Interviewer: A tyrosine on one of the target's helices stands out at this site, beside a strand with an exposed edge. The target is a DUF4375 domain-containing protein, possibly just one domain of it: MSEIIDFYTRIKYKKDNMIKEDDILDDLDIYDAILELEYDTIVYYDEKLLTLQGRANWSYARTFSPSQERNELQEVAKNKGIDNLYYIFCSYSLSMGIVYGIINFDINNNAIYEKILKKENYEEVLEKLVPRLVKKFQVLNEEEEEYTDDGKDLDDVVEEMNDKISKYCYQEFIKFINETKLEELDFNC

The starting design is this 64-residue minibinder: MSKPYPSEDDFSELMDLLDELHKSEDEEEQIKKVEKALKRIGKKYGAKYKLVKRRKGRYVIVQV

Folding the sequences together gives this model.
């Protein structure tokens, strides 16, 4: 069972070097320099800042493992005047729950700091959103019935539950992005 | 001017299409599917999206 991570980062360049909106293809070298190749990403300028928004199937903290060399990222970051990458994320799975947090990657020191800011219980959220669907899951999973009254099997019900939780988490993630002041965060680093 | 966040349905569709493209051996067919969706969703949000090939067979969606 895979964990799903929605993430959002806004990249701040040197104080004197603003991103030109017509040069976005030139700014894709920062995307290339990120070592995790399994991220599906949309890149755009938001308020003149290069912004990456995407979804991944792995814990985001593993992408910036201290055991990995980051020579290309450090070179690109030096050329662009970037000291930190801040990622706002929401990670969710049945086993891990729902977690909202920030990752601060200190590029110059190749160091990762994680701050978890909010947690929710996956099963409690589902019970509030779709209690009948949760009951169907329990019946199929525990009572060995093969189908629901409308002909859905266990896989169909799980898929529907995942869809409901994904929609909820995305809406809460957007709120979390809007509530989070990246420039005001203090990581003890 | 701040840009609107896409709906979950639209965001998820684009992420699923990118995932399918990265897994596909018929790259040309999947690129067409992504580009069709980008045109439709781009019109919905008043945005110009472009599918951009990067290294190691990866693709990224760019709003230009």
């Amino acid at each position: 069972m895979s964990e799903i991570i929605d993430f959002y980062t806004r990249i701040k360049y040197k104080k004197d070097n603003m991103i030109k909106e017509d040069d976005i293809l030139d700014d894709l070298d920062i995307y290339d320099a990120i070592l995790e190749l399994e991220y599906d990403t949309i890149v755009y300028y938001d308020e003149k800042l290069l912004t990456l928004q995407g979804r991944a199937n792995w814990s985001y903290a593993r992408t910036f493992s201290p055991s990995q060399e980051r020579n290309e990222l450090q070179e690109v970051a030096k050329n662009k005047g970037i000291d930190n990458l801040y990622y706002i994320f929401c990670s969710y799975s049945l086993s891990m729950g729902i977690v909202y947090g920030i990752i601060n990657f200190d590029i110059n020191n190749n160091a990762i700091y994680e701050k978890i800011l909010k947690k929710e219980n996956y099963e409690e959220v589902l019970e509030k959103l779709v209690p009948r669907l949760v009951k169907k899951f329990q019946v199929l999973n525990e009572e060995e019935e093969e189908y629901t009254d409308d002909g859905k099997d266990l896989d169909d019900v799980v898929e529907e539950m995942n869809d409901k939780i994904s929609k909820y988490c995305y809406q809460e993630f957007i709120k979390f992005i809007n509530e989070t002041k990246l420039e005001e965060l203090d990581f003890n680093c | 001017m701040s840009k609107p966040y896409p709906s979950e349905d639209d965001f998820s569709e684009l992420m699923d299409l990118l995932d399918e493209l990265h897994k596909s051996e018929d790259e040309e067919e999947q690129i067409k599917k992504v580009e069709k969706a980008l045109k439709r969703i781009g019109k919905k949000y008043g945005a110009k999206y472009k599918l951009v090939k990067r290294r190691k067979g990866r693709y990224v969606i760019v709003q230009v």

What kind of evidence do we have?

Designer: Every structure and outcome here is a computer prediction, with nothing measured. The tyrosine is target Y170. The binder's opening loop and first helix lie against it, while the binder's second strand pairs with target T41 and V43.

Interviewer: The first step makes P6->S in the opening loop, with K50->R and V60->E in the strands. What happens?

Designer: The result is a much poorer predicted binder, with no reliable placement on the target. In the starting design, binder P6 hydrogen-bonds through its backbone to target Y170, K50 has no lasting partner, and V60 rests against target Y31 and T41. Burying a charge there could be costly.

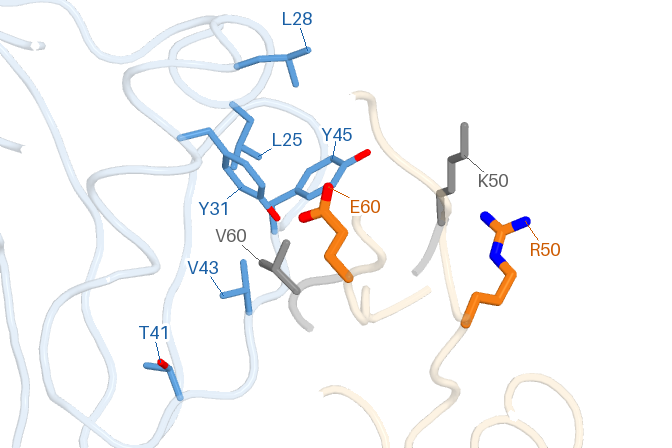
V60->E and K50->R with target L25, Y31 and T41, showing old side chains in gray, new ones in orange and target residues in blue. The close-ups each come from a single predicted structure, whose polar contacts are dashed; a bond that most other predictions lack is treated as absent in the text.

Interviewer: How about E8->R and F11->Y in the first helix, plus V52->I in the first strand?

Designer: Again, a much poorer predicted binder. Binder position 8 abandons target R55, S166, K167 and Y170 for D6 and N162. Binder Y11 hydrogen-bonds to the backbone of target Q53, G54 and R55 but leaves Y170, and I52 loses target L25. Slipping off Y170 may outweigh the new bonds.

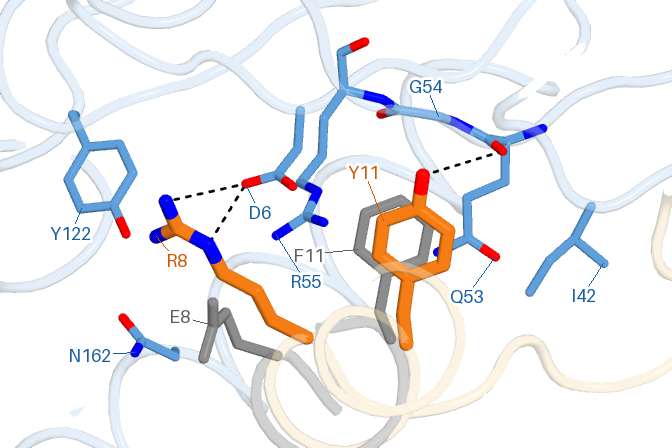
F11->Y and E8->R with target D6, Q53, G54 and R55, the old binder overlaid on the new pose.

Interviewer: And F11->R, with K56->Y between the strands and I61->H in the second strand?

Designer: That makes a far poorer predicted binder, whose pose is uncertain. Binder K56 has no stable contact to lose, but F11 and I61 both cover target I42. Polar replacements probably suit that greasy surface badly.

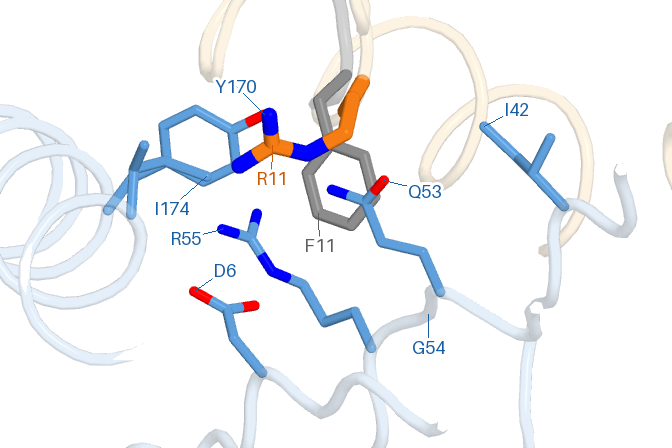
F11->R with target I42, G54 and Y170, the variant overlaid on the earlier pose.

Interviewer: What do V62->I and Q63->F do at the end of the second strand?

Designer: They give a poorer predicted binder. Binder F63 keeps the backbone pairing with target V43 and the contact with Y44. However, V62 nestles against target I24 and L28, whereas I62 only grazes L25, L28 and V43. The larger side chain may fit less well.

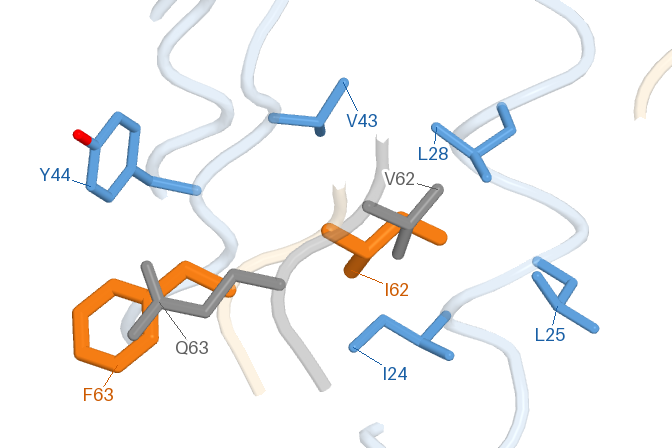
Q63->F and V62->I with target I24, L28, V43 and Y44.

Interviewer: Next come M15->H and L18->T in the first helix, with Q63->E.

Designer: This is a much poorer predicted binder, with no dependable pose. In the running best, binder M15 spans target D40, I42, G54 and R55, L18 touches D40, and Q63 lies against Y44. Making them all more polar plausibly weakens that packing.

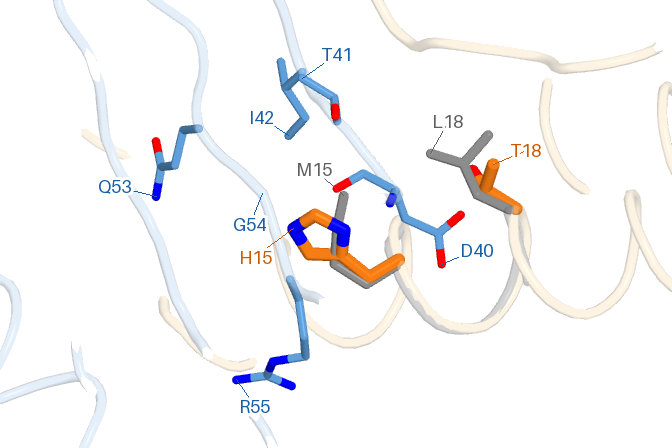
M15->H and L18->T with target D40, I42 and R55, the variant overlaid on the earlier pose.

Interviewer: What about F11->M, L18->V and D19->G, all in that helix?

Designer: Another far poorer predicted binder, again without a trustworthy pose. Removing binder D19 should ease repulsion from target D40, but glycine can destabilize a helix. Valine is shorter than L18, and methionine lacks the ring that F11 sets against target Y170.

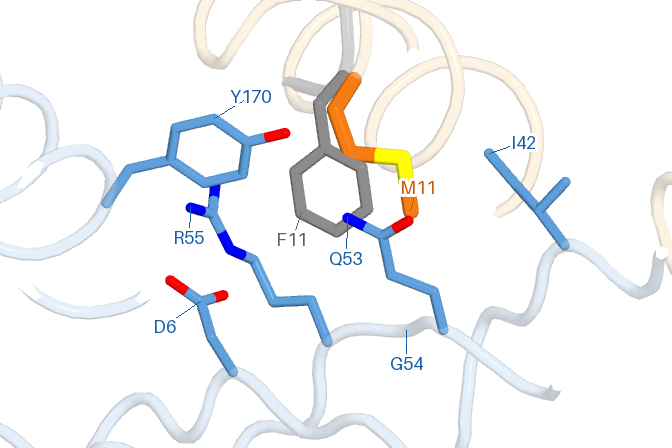
F11->M with target I42, G54 and Y170, the variant overlaid on the earlier pose.

Interviewer: Then P4->K in the opening loop, E8->Y and K56->R?

Designer: Together they make a better predicted binder, which becomes the running best. Binder K4 forms a salt bridge with target D46, where proline had no steady partner. Binder Y8 gives up the bridge to target R55 and the hydrogen bond to S166, but bonds to D163 while still lying against S166, K167 and Y170. Binder R56 stays free, so K4 and Y8 are the likelier contributors.

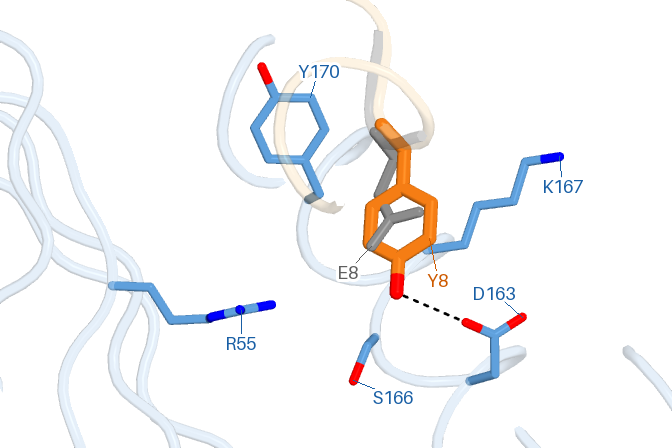
E8->Y with target D163, S166, K167 and Y170.

Interviewer: How do K4->R and, in the second strand, R58->I compare?

Designer: The variant is about as good a predicted binder, so the running best stays. Binder R4 keeps the bridge to target D46 but nears the like-charged R10. Binder I58 retains target L35 while losing E38, Y39 and the bridge to D40, suggesting those contacts are dispensable here.

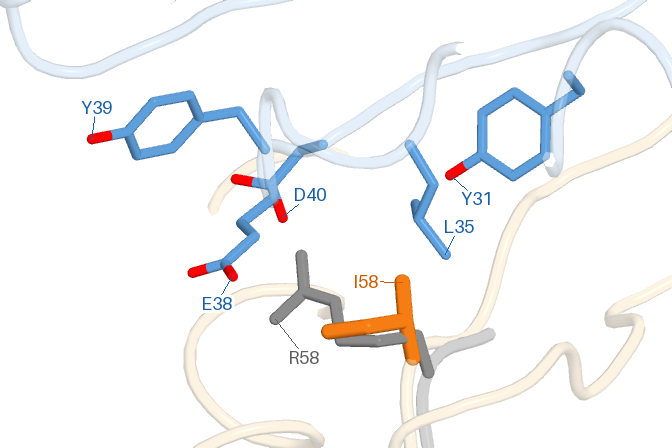
R58->I with target L35, E38, Y39 and D40.

Interviewer: What follows from P6->H, E25->D in a loop, and R55->K in the first strand?

Designer: A better predicted binder, and all three carry forward. Binder H6 keeps the backbone bond to target Y170, and D25, like E25, makes no lasting contact. Binder K55 still touches target D32 but loses the bond to its backbone and the bridge to E72. These contacts don't explain the gain.

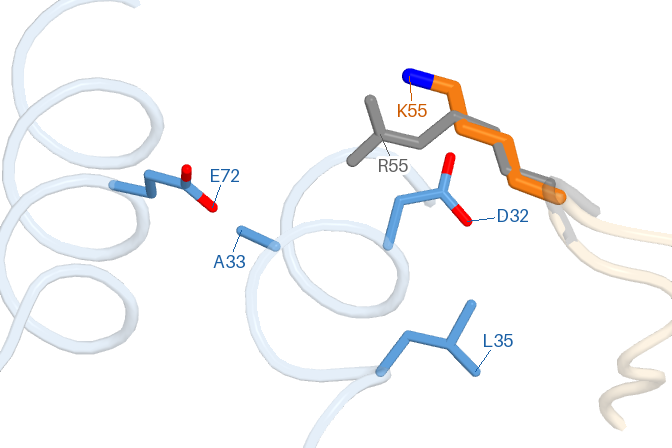
R55->K with target D32, L35 and E72.

Interviewer: Now Y5->E in the opening loop, with M15->Y and R58->N?

Designer: It is a much poorer predicted binder, and the pose moves. Binder E5 keeps target I174 and trades a hydrogen bond to N178 for a bridge to R10. Binder N58 touches only target Y39. Binder Y15 merely brushes target T41, V43 and Q53, so perhaps a rigid ring cannot fill methionine's place.

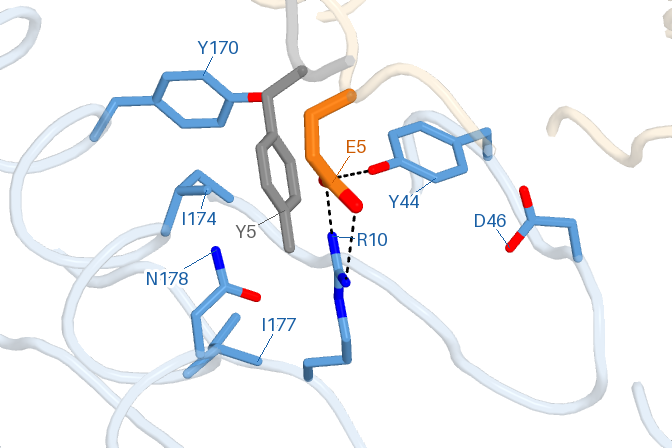
Y5->E with target R10, I174 and N178.

Interviewer: What about Y8->P, K55->R and R56->K?

Designer: That combination is a far poorer predicted binder. Binder R55 regains target E72, and K56 keeps a bridge that R56 now makes to target E36. But P8, though touching target K167, Y170 and Q171, loses D163 and S166. Proline may also disturb the helix.

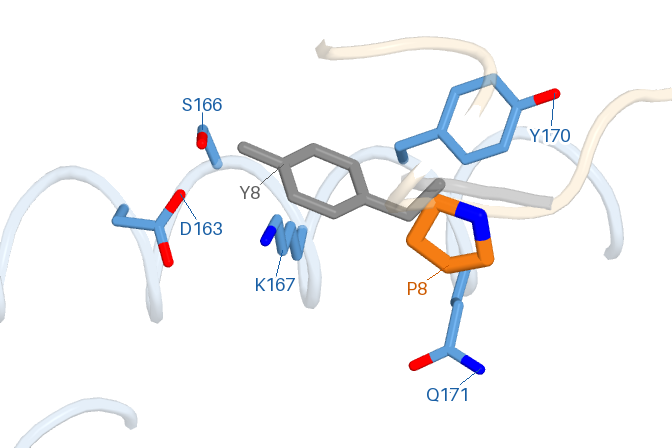
Y8->P with target D163, S166, K167 and Y170.

Interviewer: And Y8->E with R58->G?

Designer: Also a much poorer predicted binder. Binder E8 reaches target K167 and Y170 but misses D163 and S166. Binder G58 loses target E38, Y39 and D40. Isoleucine was tolerated without those contacts, so the missing tyrosine or a floppier strand seems more likely to matter.

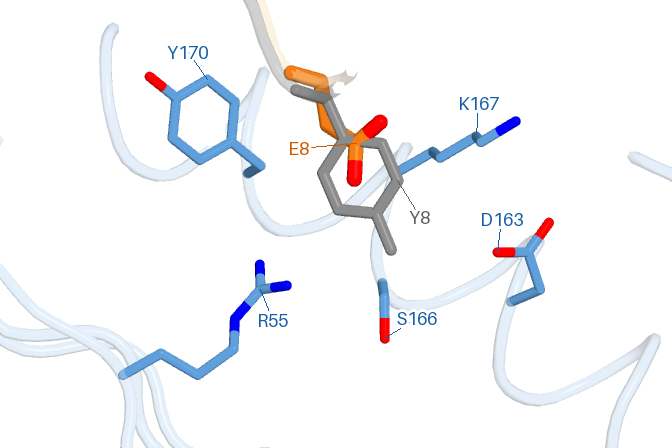
Y8->E with target D163, S166, K167 and Y170.

Interviewer: Suppose the replacements are Y8->L and K50->Y?

Designer: They yield a far poorer predicted binder. Binder position 50 just swaps a glancing contact with target L25 for one with E21. Binder L8 keeps target K167 and Y170, but again D163 and S166 are lost, and new contacts from binder H6 to target I42 and Y44 don't compensate. Hydrophobic bulk alone seems insufficient.

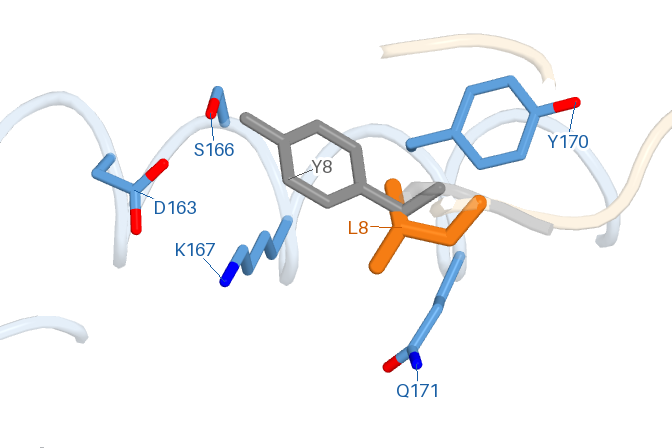
Y8->L with target D163, S166, K167 and Y170.

Interviewer: How does D16->I in the first helix fare, alongside R56->Y and I61->V?

Designer: The design is a poorer predicted binder. Binder V61 preserves the strand pairing and the contact with target I42. The neutral replacements remove salt bridges from binder D16 to target R55 and from binder R56 to target E36, which may explain the decline.

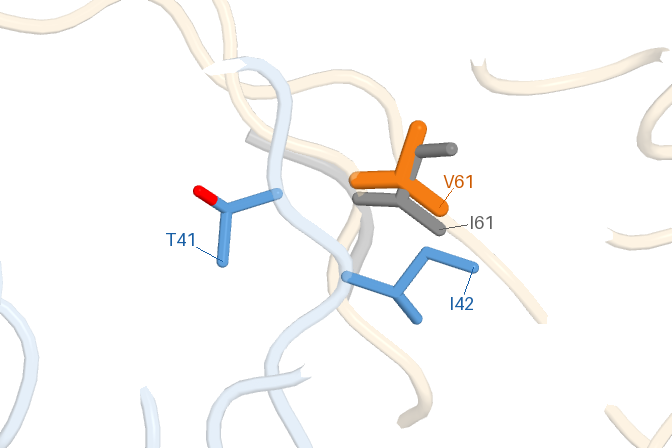
I61->V with target T41 and I42.

Interviewer: And K3->P with Y5->A, both in the opening loop?

Designer: This pair gives a better predicted binder and becomes the running best. Binder K3 only skimmed target D46, whereas P3 settles against target I42 and Y44. Binder A5 gives up target I174 and N178. Proline may add nonpolar packing and stiffen the loop, though neither replacement is tested alone.

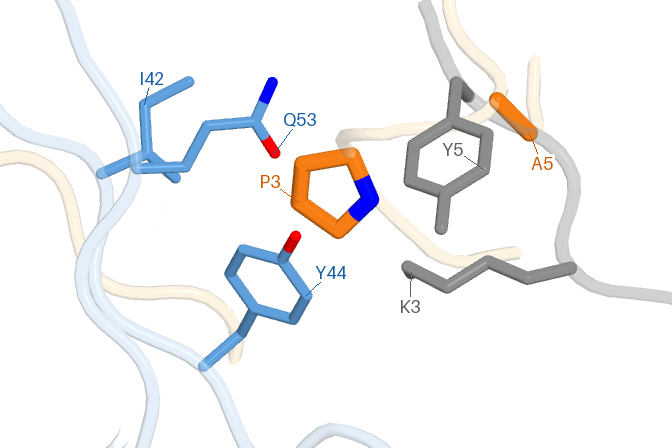
K3->P and Y5->A with target I42, Y44 and Q53, the old binder overlaid on the new pose.

Interviewer: What of K4->R and H6->I, with R54->M in the first strand?

Designer: Here we get a poorer predicted binder. Binder R4 keeps target D46 and adds target Y8, I177 and N178, while I6 retains the backbone bond to Y170. Binder M54 still touches target L28 but cannot form a salt bridge with D32, a plausible cost.

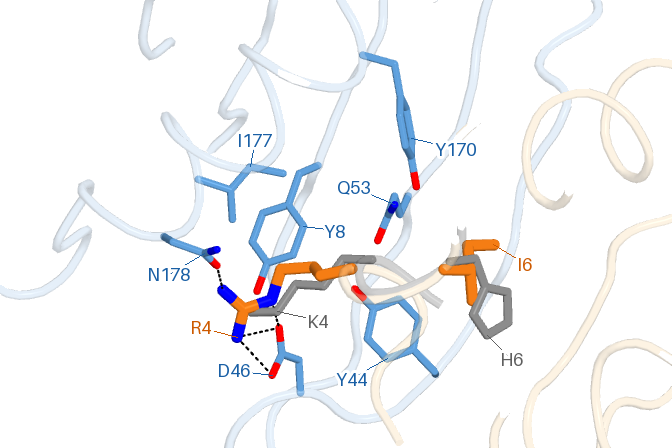
K4->R and H6->I with target D46, Y170, I177 and N178.

Interviewer: Which design comes out best overall?

Designer: The one carrying K3->P, P4->K, Y5->A, P6->H, E8->Y, E25->D, R55->K and K56->R. It is a much better predicted binder than the start, with a confidently modelled interface. Its sequence is: MSPKAHSYDDFSELMDLLDELHKSDDEEEQIKKVEKALKRIGKKYGAKYKLVKRKRGRYVIVQV

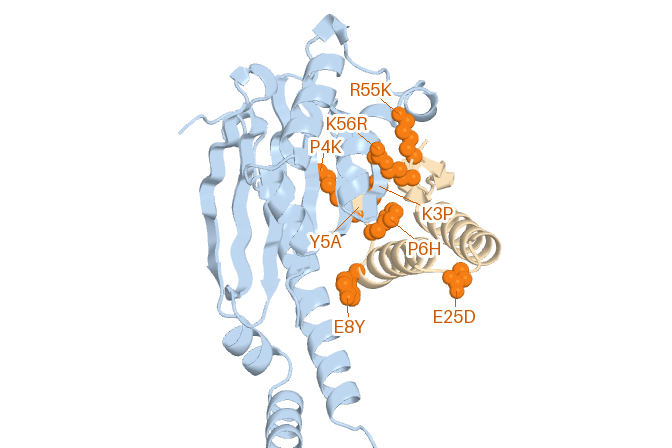
The final complex, with the target pale blue, the binder pale orange and side chains that differ from the start as orange spheres.

Interviewer: So what does this target want from a binder?

Designer: The predictions favor tyrosine at binder position 8, lying against target Y170 and reaching D163, with F11 and a flexible, nonpolar M15 alongside. They favor a strand pairing with target T41 and V43, using compact hydrophobic residues at binder positions 60 to 62, and a proline at 3 against target I42 and Y44. Around the rim, they favor complementary charges: binder K4 for target D46, binder R54 for target D32, and binder D16 for target R55.

Because replacements come in groups, these preferences are inferences. On that basis, avoid losing the rings at binder positions 8 and 11, putting polar groups into the hydrophobic contacts, or placing glycine within the helix or strands.